# Design review: an antibody Fv against a YfeK family protein

The starting design was an antibody Fv modelled against a mostly helical face of a YfeK family protein from Pseudomonadota.

Target sequence: MFNVIRISMMKRNALLFLLCTLFATPLLAKLNAHEEARIAAMLSALGEKKDLTFIRNGSSHNSEEAVSHLQLKLSKTRNRLDSAEQFIDNVASTSSVSGKPYLVRVDGKEETAQVFLHQLIAETDKTVKP

Starting design: VH: QVQLVQSGAEVKKPGASVKVSCKASGYTFTYFRIHWVRQAPGQGLEWMGRINSLLGATKYAPRLQDRVTMTRDTSTSTVYMELSSLRSEDTAVYYCARQLQVPLAGVKLDDYWGQGTTVTVSS VL: DVVMTQSPLSLPVTLGQPASISCKSSQSLLTFLGINKLNWFQQRPGQSPRRLIYKGSNRDSGVPDRFSGSGSGTDFTLKISRVEAEDVGVYYCMQDKHWPWTFGQGTRLEIK

Co-folded model of the target and the binder:
């Protein structure tokens, strides 16, 4: 086998360095101003929902309490998020301790917080500048 | 820079209405709430109500709910407070104030107030 | 309505001396998350109100560290460690836990 290894090692090391720099940048993800605005609009609309019950770990909360709780979770997690959908799916939908889904009850109907919040943000996105 | 600029002083007779404007600039208008607070001469502060700038949803102090209306115009970033059936005890300085409810990256939970609008109700 | 009671209502203070203002709420302001929904406002003569303290003890941006808030539940205190001339004005507590939101009567701080 030939001395191709020396040239290949130099090209491979340069490629490995380039690949390392490409993969190092995803660890710096954070919410941009648009995604912050999407989350803010969704939580604002949640706080205006009358007769909503937010259920976490078996306890019932009104819409204002739900917003306060989700704001607290956002403050603890925002530097690890890069989209409003990640906030909904990874933070606002389940207890970090129990893993149990949060539930929302409106007009006698119950659904997961995940389903409800995705519907809510789709509605408020109509009013947020792209 | 965040600014809330209110309309000028008003003199009204009992039974009339007044509409005070509050124009916002320097921030994203639609995801904050605007509160209205009034202060009669030599008196303390009274919360009147608030409006959600995005949805237009309102919440009014019970003592005023029959006479107060708050609206907003998102195209001009302006909130309006209208008080009807004015009485001499409605003589006050009227303030609008922004409340930041959801923390934004790099933005503190500071409140901002308009300069106040004097409304005088006299016969 | 939640009644917010301030004492004293008039507070003459010598420059450089401490000042303390009490605020009592007719209902608890502590949320299920352990957050006190109590705010302190300052109104200097001829100016709009300015929030100094939110959530019972957090200073707003640009508020001097001589201002501090303490207390929990129904009993709260605003302290000024060393009164300056620019501290003259009226101080209000305000609760934002219960609807409708309500202010205390105000405490007028004056320099002796």
């Amino acid at each position: 086998m030939f001395n191709v290894i020396r040239i290949s090692m130099m090209k491979r090391n340069a490629l490995l360095f380039l690949l390392c720099t490409l993969f190092a940048t995803p660890l710096l993800a954070k919410l941009n101003a648009h995604e912050e605005a999407r989350i803010a609009a969704m939580l604002s609309a949640l706080g205006e929902k009358k007769d909503l019950t937010f259920i976490r770990n078996g306890s019932s909360h009104n819409s204002e309490e739900a917003v306060s709780h989700l704001q607290l979770k956002l403050s603890k997690t925002r530097n690890r998020l890069d989209s409003a959908e990640q906030f909904i799916d990874n933070v606002a939908s389940t207890s970090s301790v129990s893993g149990k889904p949060y539930l929302v009850r409106v007009d006698g109907k119950e659904e997961t917080a995940q389903v409800f919040l995705h519907q809510l943000i789709a509605e408020t996105d109509k009013t947020v500048k792209p | 820079q965040v600014q809330l600029v209110q309309s000028g002083a008003e003199v009204k007779k009992p039974g009339a209405s007044v509409k005070v404007s509050c124009k916002a600039s320097g921030y994203t208008f639609t995801y904050f709430r605007i509160h209205w607070v009034r202060q009669a001469p030599g008196q303390g502060l009274e919360w009147m109500g608030r409006i959600n700038s995005l949805l237009g949803a309102t919440k009014y102090a019970p003592r005023l709910q029959d006479r107060v209306t708050m609206t907003r115009d998102t195209s001009t970033s302006t909130v309006y407070m209208e008080l009807s059936s004015l009485r001499s005890e409605d003589t006050a300085v009227y303030y609008c104030a922004r409340q930041l409810q959801v923390p934004l990256a790099g933005v503190k939970l500071d409140d901002y107030w308009g300069q106040g609008t004097t409304v005088t109700v006299s016969s | 309505d939640v009644v917010m009671t301030q004492s004293p209502l008039s507070l003459p203070v010598t420059l450089g001396q401490p000042a303390s203002i009490s605020c009592k709420s007719s209902q608890s302001l502590l949320t299920f998350l352990g957050i006190n929904k109590l705010n302190w406002f300052q109104q200097r003569p001829g100016q709009s109100p300015r929030r100094l303290i939110y959530k019972g003890s957090n200073r707003d941006s640009g508020v001097p560290d001589r201002f501090s808030g303490s207390g929990s539940g129904t009993d709260f205190t605003l302290k000024i460690s060393r009164v300056e001339a620019e501290d003259v004005g009226v101080y209000y507590c305000m609760q934002d836990k219960h609807w409708p939101w309500t202010f205390g009567q105000g405490t007028r701080l004056e320099i002796k």

All structures and outcomes here were computed predictions, not laboratory measurements. H: and L: mark the binder's heavy and light chains, and unprefixed residues belong to the target. Numbering runs sequentially along each chain rather than following an antibody scheme.

H:Arg33 and H:Arg50 formed salt bridges with target Glu48, while H:Asn52 hydrogen-bonded to Ser44 and Glu48. H:Tyr31, H:Leu54 and H:Leu55 covered an alanine-rich helical stretch. In CDR-H3, H:Val102 sat against Ala40, Leu43 and Gln71. L:Phe32 and L:Leu33 rested on a second patch, running from His61 to Leu72.

## The helical face and the Gln71 edge

Trial 1 combined H:Y31I/H:N52Y/H:L55Y/L:L33E and gave a large predicted loss against the start. The variant could not be placed reliably, so its contacts were unknown. The edits replaced the ring on Ala37 and Ala40, the amide bonded to Ser44 and Glu48, and a packing leucine in each chain. Crowding by the tyrosines or burial of the glutamate may have hurt, but no single edit could be blamed.

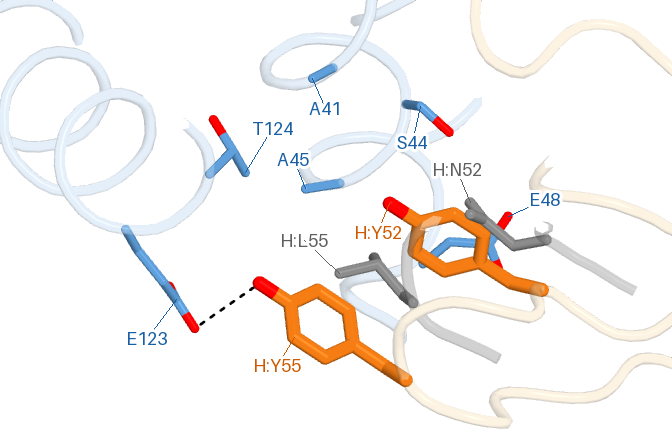
H:N52Y/H:L55Y near target Ala41, Ser44, Ala45 and Glu48, with old side chains gray, new ones orange and target residues blue. Each close-up shows one of several predicted models, with close polar atoms joined by dashes; some don't hold up in repeat predictions, and the text doesn't count them.

Trial 2, H:L54S, brought a predicted loss. Leucine had lain against Ala41 and Thr127, whereas serine only grazed Thr127. The short polar side chain probably left this small nonpolar surface uncovered.

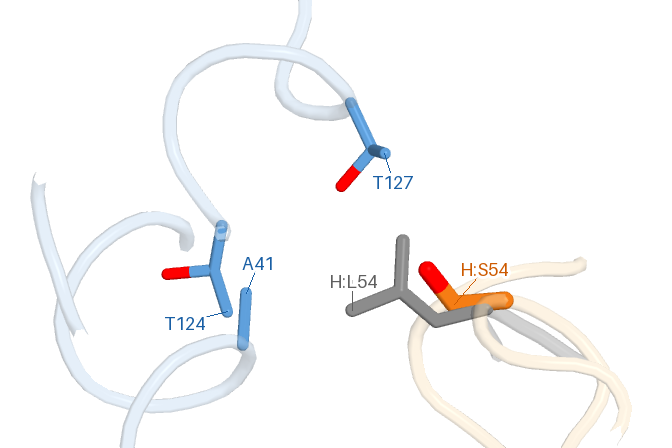
H:L54S beside target Ala41, Thr124 and Thr127.

In trial 3, H:P103N produced a predicted gain and replaced the start as the current lead. The backbone hydrogen bond at this position moved from Arg78 to Gln71, while H:Gln101 lost its own backbone bond to Gln71. Because bonds were traded rather than added, the benefit may have come from freeing the loop of proline's rigid ring.

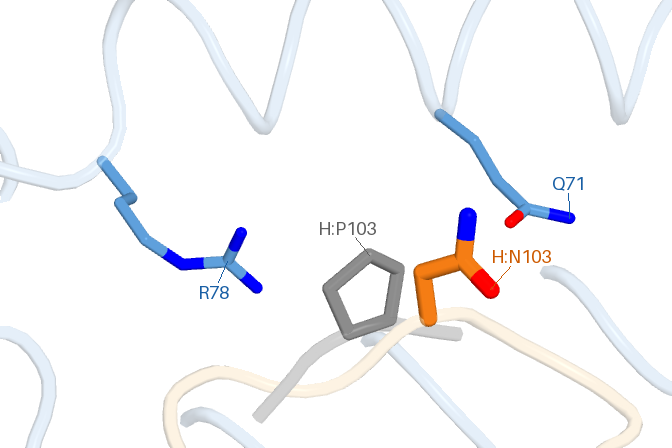
H:P103N with target Gln71 and Arg78.

## Around Glu48 and the histidine patch

Trial 4 made H:R33Q, with no clear predicted change, and the edit was not kept. In the current lead, arginine bridged to both Glu48 and Glu64. Glutamine hardly reached Glu48, but H:Lys59 picked up a salt bridge with Glu64, which may have compensated.

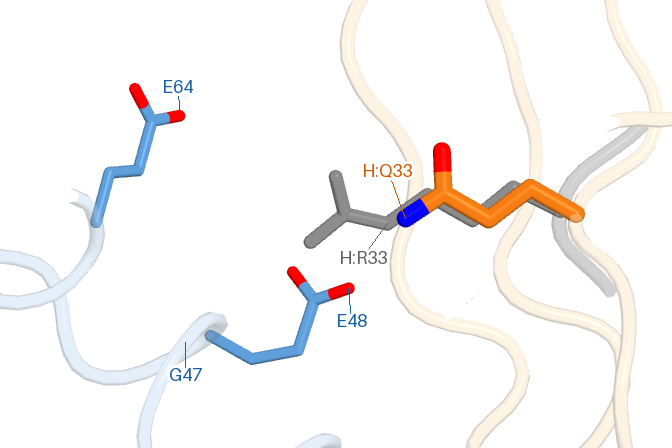
H:R33Q near target Gly47, Glu48 and Glu64.

L:F32Y, in trial 5, led to a predicted loss. Phenylalanine had contacted His61, Glu65 and His69. Tyrosine gave up His69, although H:Leu54 gained contact with Thr127 elsewhere. The added hydroxyl may have kept the ring from settling into the histidine patch.

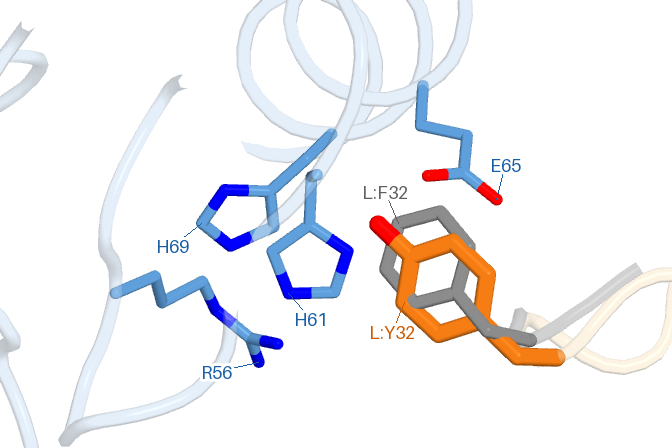
L:F32Y among target Arg56, His61, Glu65 and His69.

Trial 6 introduced H:L55K, and the predicted loss was large. Leucine had packed against Ala45 and Glu48, while the lysine variant yielded no dependable bound structure. A positive charge near Glu48 might look attractive, but it plausibly cost nonpolar packing in a region already served by the binder's arginines.

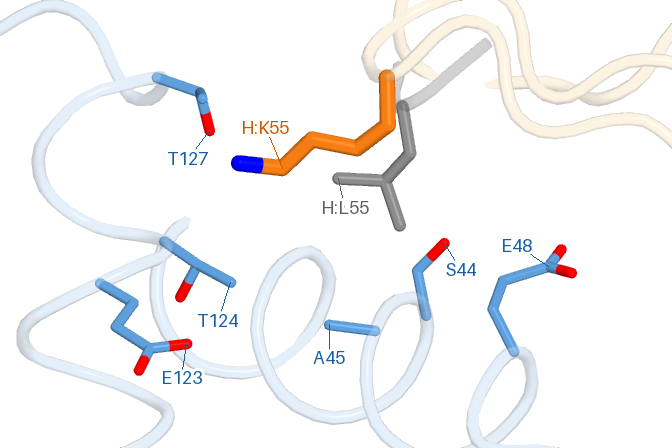
H:L55K laid onto the earlier design's pose, near target Ser44, Ala45 and Glu48.

## CDR-H3 and CDR-H1

Trial 7, H:V102N, resulted in a large predicted loss. Valine had fitted against Ala40, Leu43 and Gln71, but asparagine kept only a marginal contact with Gln71. The binder shifted, and H:Gln101 lost its hydrogen bond to Ser44. An amide is costly to strip of water, and this largely nonpolar site probably offered little in return.

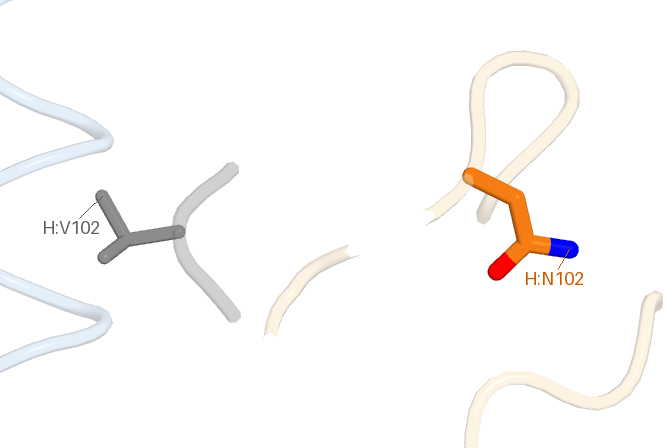
H:V102N, with the old binder laid onto the new pose and no target residue near enough to draw.

With H:R33F, trial 8 delivered a large predicted gain, and the edit joined H:P103N in the current lead. Arginine's salt bridges to Glu48 and Glu64 disappeared, and phenylalanine merely brushed Glu48. Instead, Glu64 formed a salt bridge with H:Lys59 and gained both a hydrogen bond and packing from L:Trp99. The lysine bridge had also appeared with glutamine, without benefit, so it was unlikely to be the whole explanation. The aromatic ring may have helped seat the neighbouring loops, bringing the tryptophan onto the target.

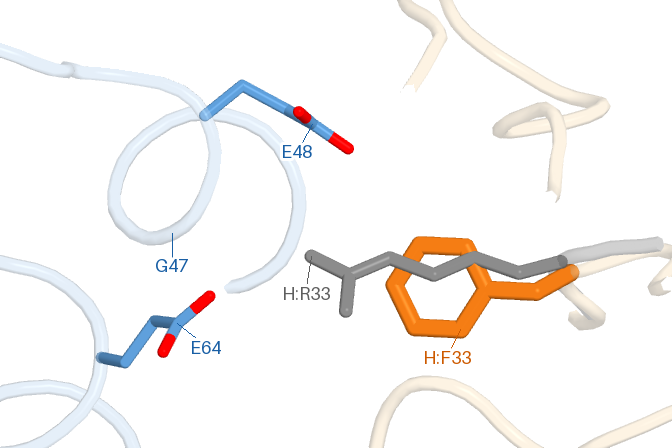
H:R33F near target Gly47, Glu48 and Glu64.

Trial 9, H:K108P, left the prediction essentially unchanged and was not adopted. Neither lysine nor proline made lasting contact with the target, and this part of CDR-H3 apparently tolerated a stiffer backbone.

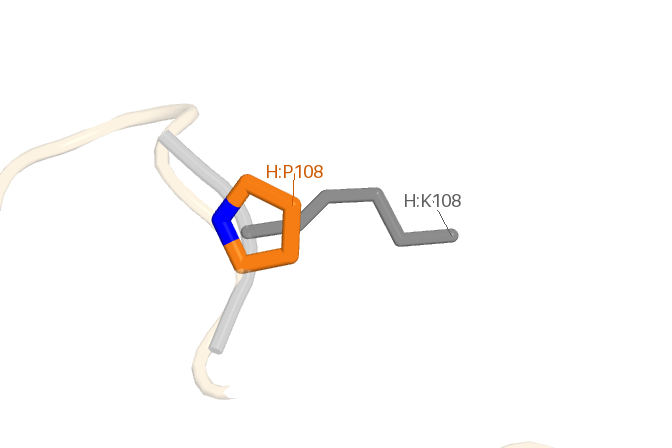
H:K108P, with no target residue close enough to show.

## Packing contacts in CDR-L1 and CDR-H3

In trial 10, L:F32L gave a predicted loss. The phenyl ring had rested on His61 and Glu65, whereas leucine scarcely met His61. Together with the tyrosine result, this suggested that the patch preferred a broad, flat ring without a polar tip.

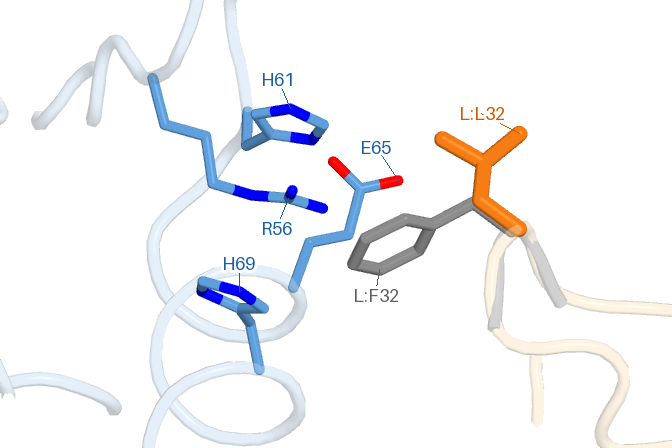
L:F32L among target Arg56, His61, Glu65 and His69.

Trial 11 made H:V102T and registered a predicted loss. Threonine kept Ala40 and Gln71 and hydrogen-bonded to the latter, but lost Leu43. The backbone bond to Gln71 passed from H:Asn103 to H:Gln101, and H:Leu55 gained contact with Ser44. Threonine is shaped like valine, with a hydroxyl replacing a methyl, so nonpolar contact with Leu43 seemed worth more than the new hydrogen bond.

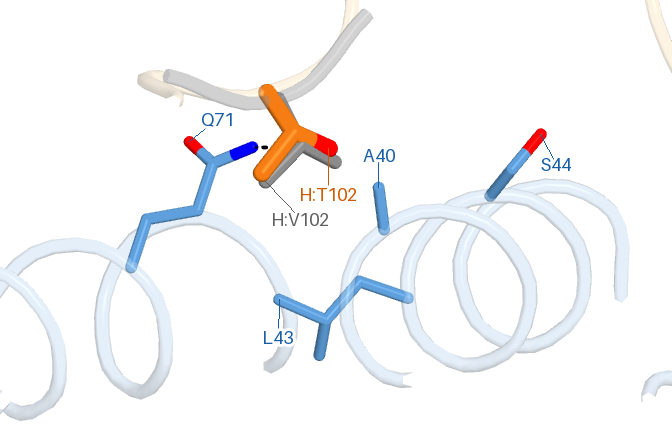
H:V102T against target Ala40, Leu43, Ser44 and Gln71.

Trial 12 combined H:Q101T/H:N103V/H:L109P/L:K97L and was predicted to be about level with the current lead, which stayed in place. H:Gln101 had hydrogen-bonded to Ser44, and the H:Asn103 backbone by then bonded to Gln71 and Arg78. Their replacements made only faint contacts. The other two positions had no stable target contact before or after. Either those bonds contributed little or the edits offset one another.

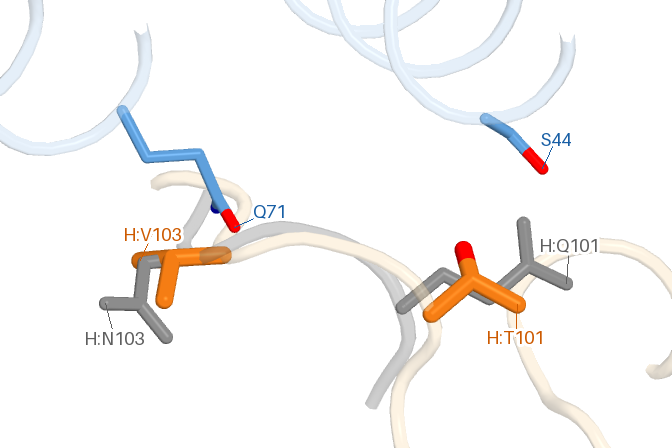
H:Q101T/H:N103V with target Ser44 and Gln71.

## Side-chain shape across the heavy-chain loops

H:L54I, in trial 13, caused a large predicted loss. Both isomers packed against Ala41, so the contacts did not explain the result. Branching next to the backbone may have strained CDR-H2. With serine also disfavored, the position appeared to need leucine's shape as well as its nonpolar character.

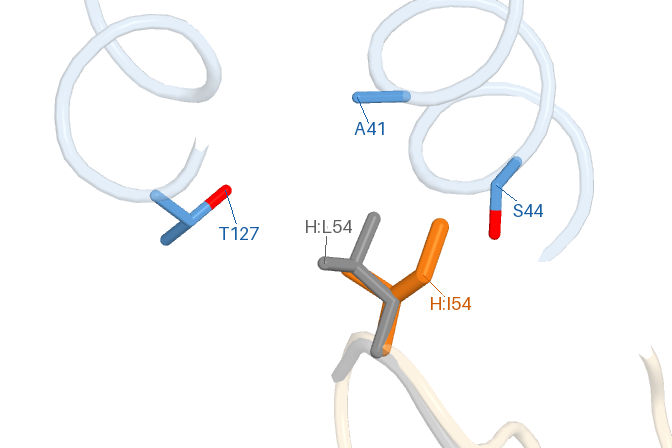
H:L54I beside target Ala41, Ser44 and Thr127.

Trial 14, H:F33Y, made no appreciable predicted difference, so phenylalanine stayed. Each ring only skimmed Glu48. This fitted a structural role for the aromatic side chain, with room for a hydroxyl but no reward for it.

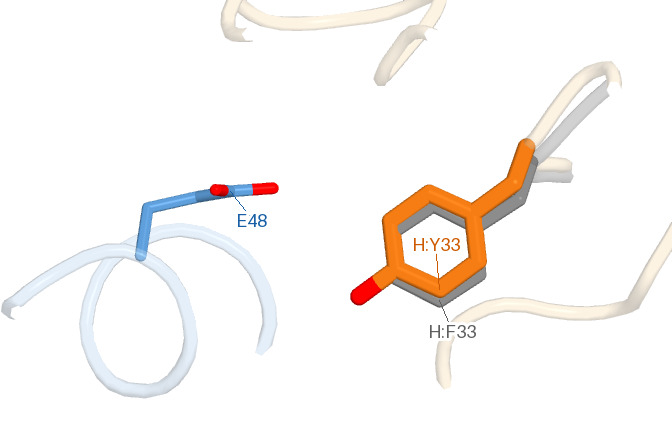
H:F33Y next to target Glu48.

Trial 15 combined H:V102I/H:L104I/H:K108P/H:D111F for a predicted gain and became the current lead. H:Ile102 retained valine's contacts with Ala40, Leu43 and Gln71, and H:Ile104 retained leucine's with Ala40 and Glu36. The other two positions made no persistent target contact in either form. Fuller packing or a better-supported loop could have helped, but the unchanged contact partners did not settle the cause. H:K108P had been neutral alone, and none of the other edits was tested separately.

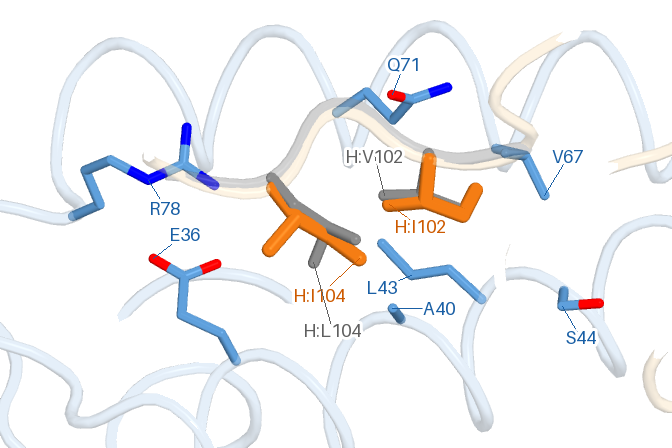
H:V102I/H:L104I near target Glu36, Ala40, Leu43 and Gln71.

## The whole interface

The trial 15 design was the best overall, with a confidently modelled interface and a large predicted gain over the start. It carried H:R33F/H:V102I/H:P103N/H:L104I/H:K108P/H:D111F and an unchanged light chain.

Final design: VH: QVQLVQSGAEVKKPGASVKVSCKASGYTFTYFFIHWVRQAPGQGLEWMGRINSLLGATKYAPRLQDRVTMTRDTSTSTVYMELSSLRSEDTAVYYCARQLQINIAGVPLDFYWGQGTTVTVSS VL: DVVMTQSPLSLPVTLGQPASISCKSSQSLLTFLGINKLNWFQQRPGQSPRRLIYKGSNRDSGVPDRFSGSGSGTDFTLKISRVEAEDVGVYYCMQDKHWPWTFGQGTRLEIK

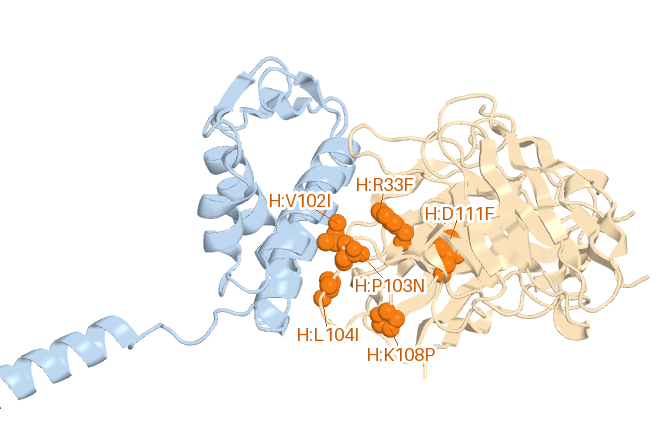
The final complex, with the target pale blue, the binder pale orange and side chains that differ from the start as orange spheres.

The predictions favored closely fitted nonpolar side chains on this target's helices: valine or isoleucine at H:102 against Ala40 and Leu43, and leucines at H:54 and H:55 over Ala41 and Ala45. They preferred phenylalanine at L:32 against His61 and Glu65, and an aromatic ring at H:33 despite the nearby glutamates. At H:103, asparagine was favored over proline.

Polar contacts surrounded this packing, with H:Arg50 and H:Asn52 at Glu48, and H:Lys59 and L:Trp99 at Glu64, although none of these was edited alone. The changes to avoid, by these predictions, were polar side chains at H:102, serine or isoleucine at H:54, lysine at H:55, and tyrosine or leucine at L:32.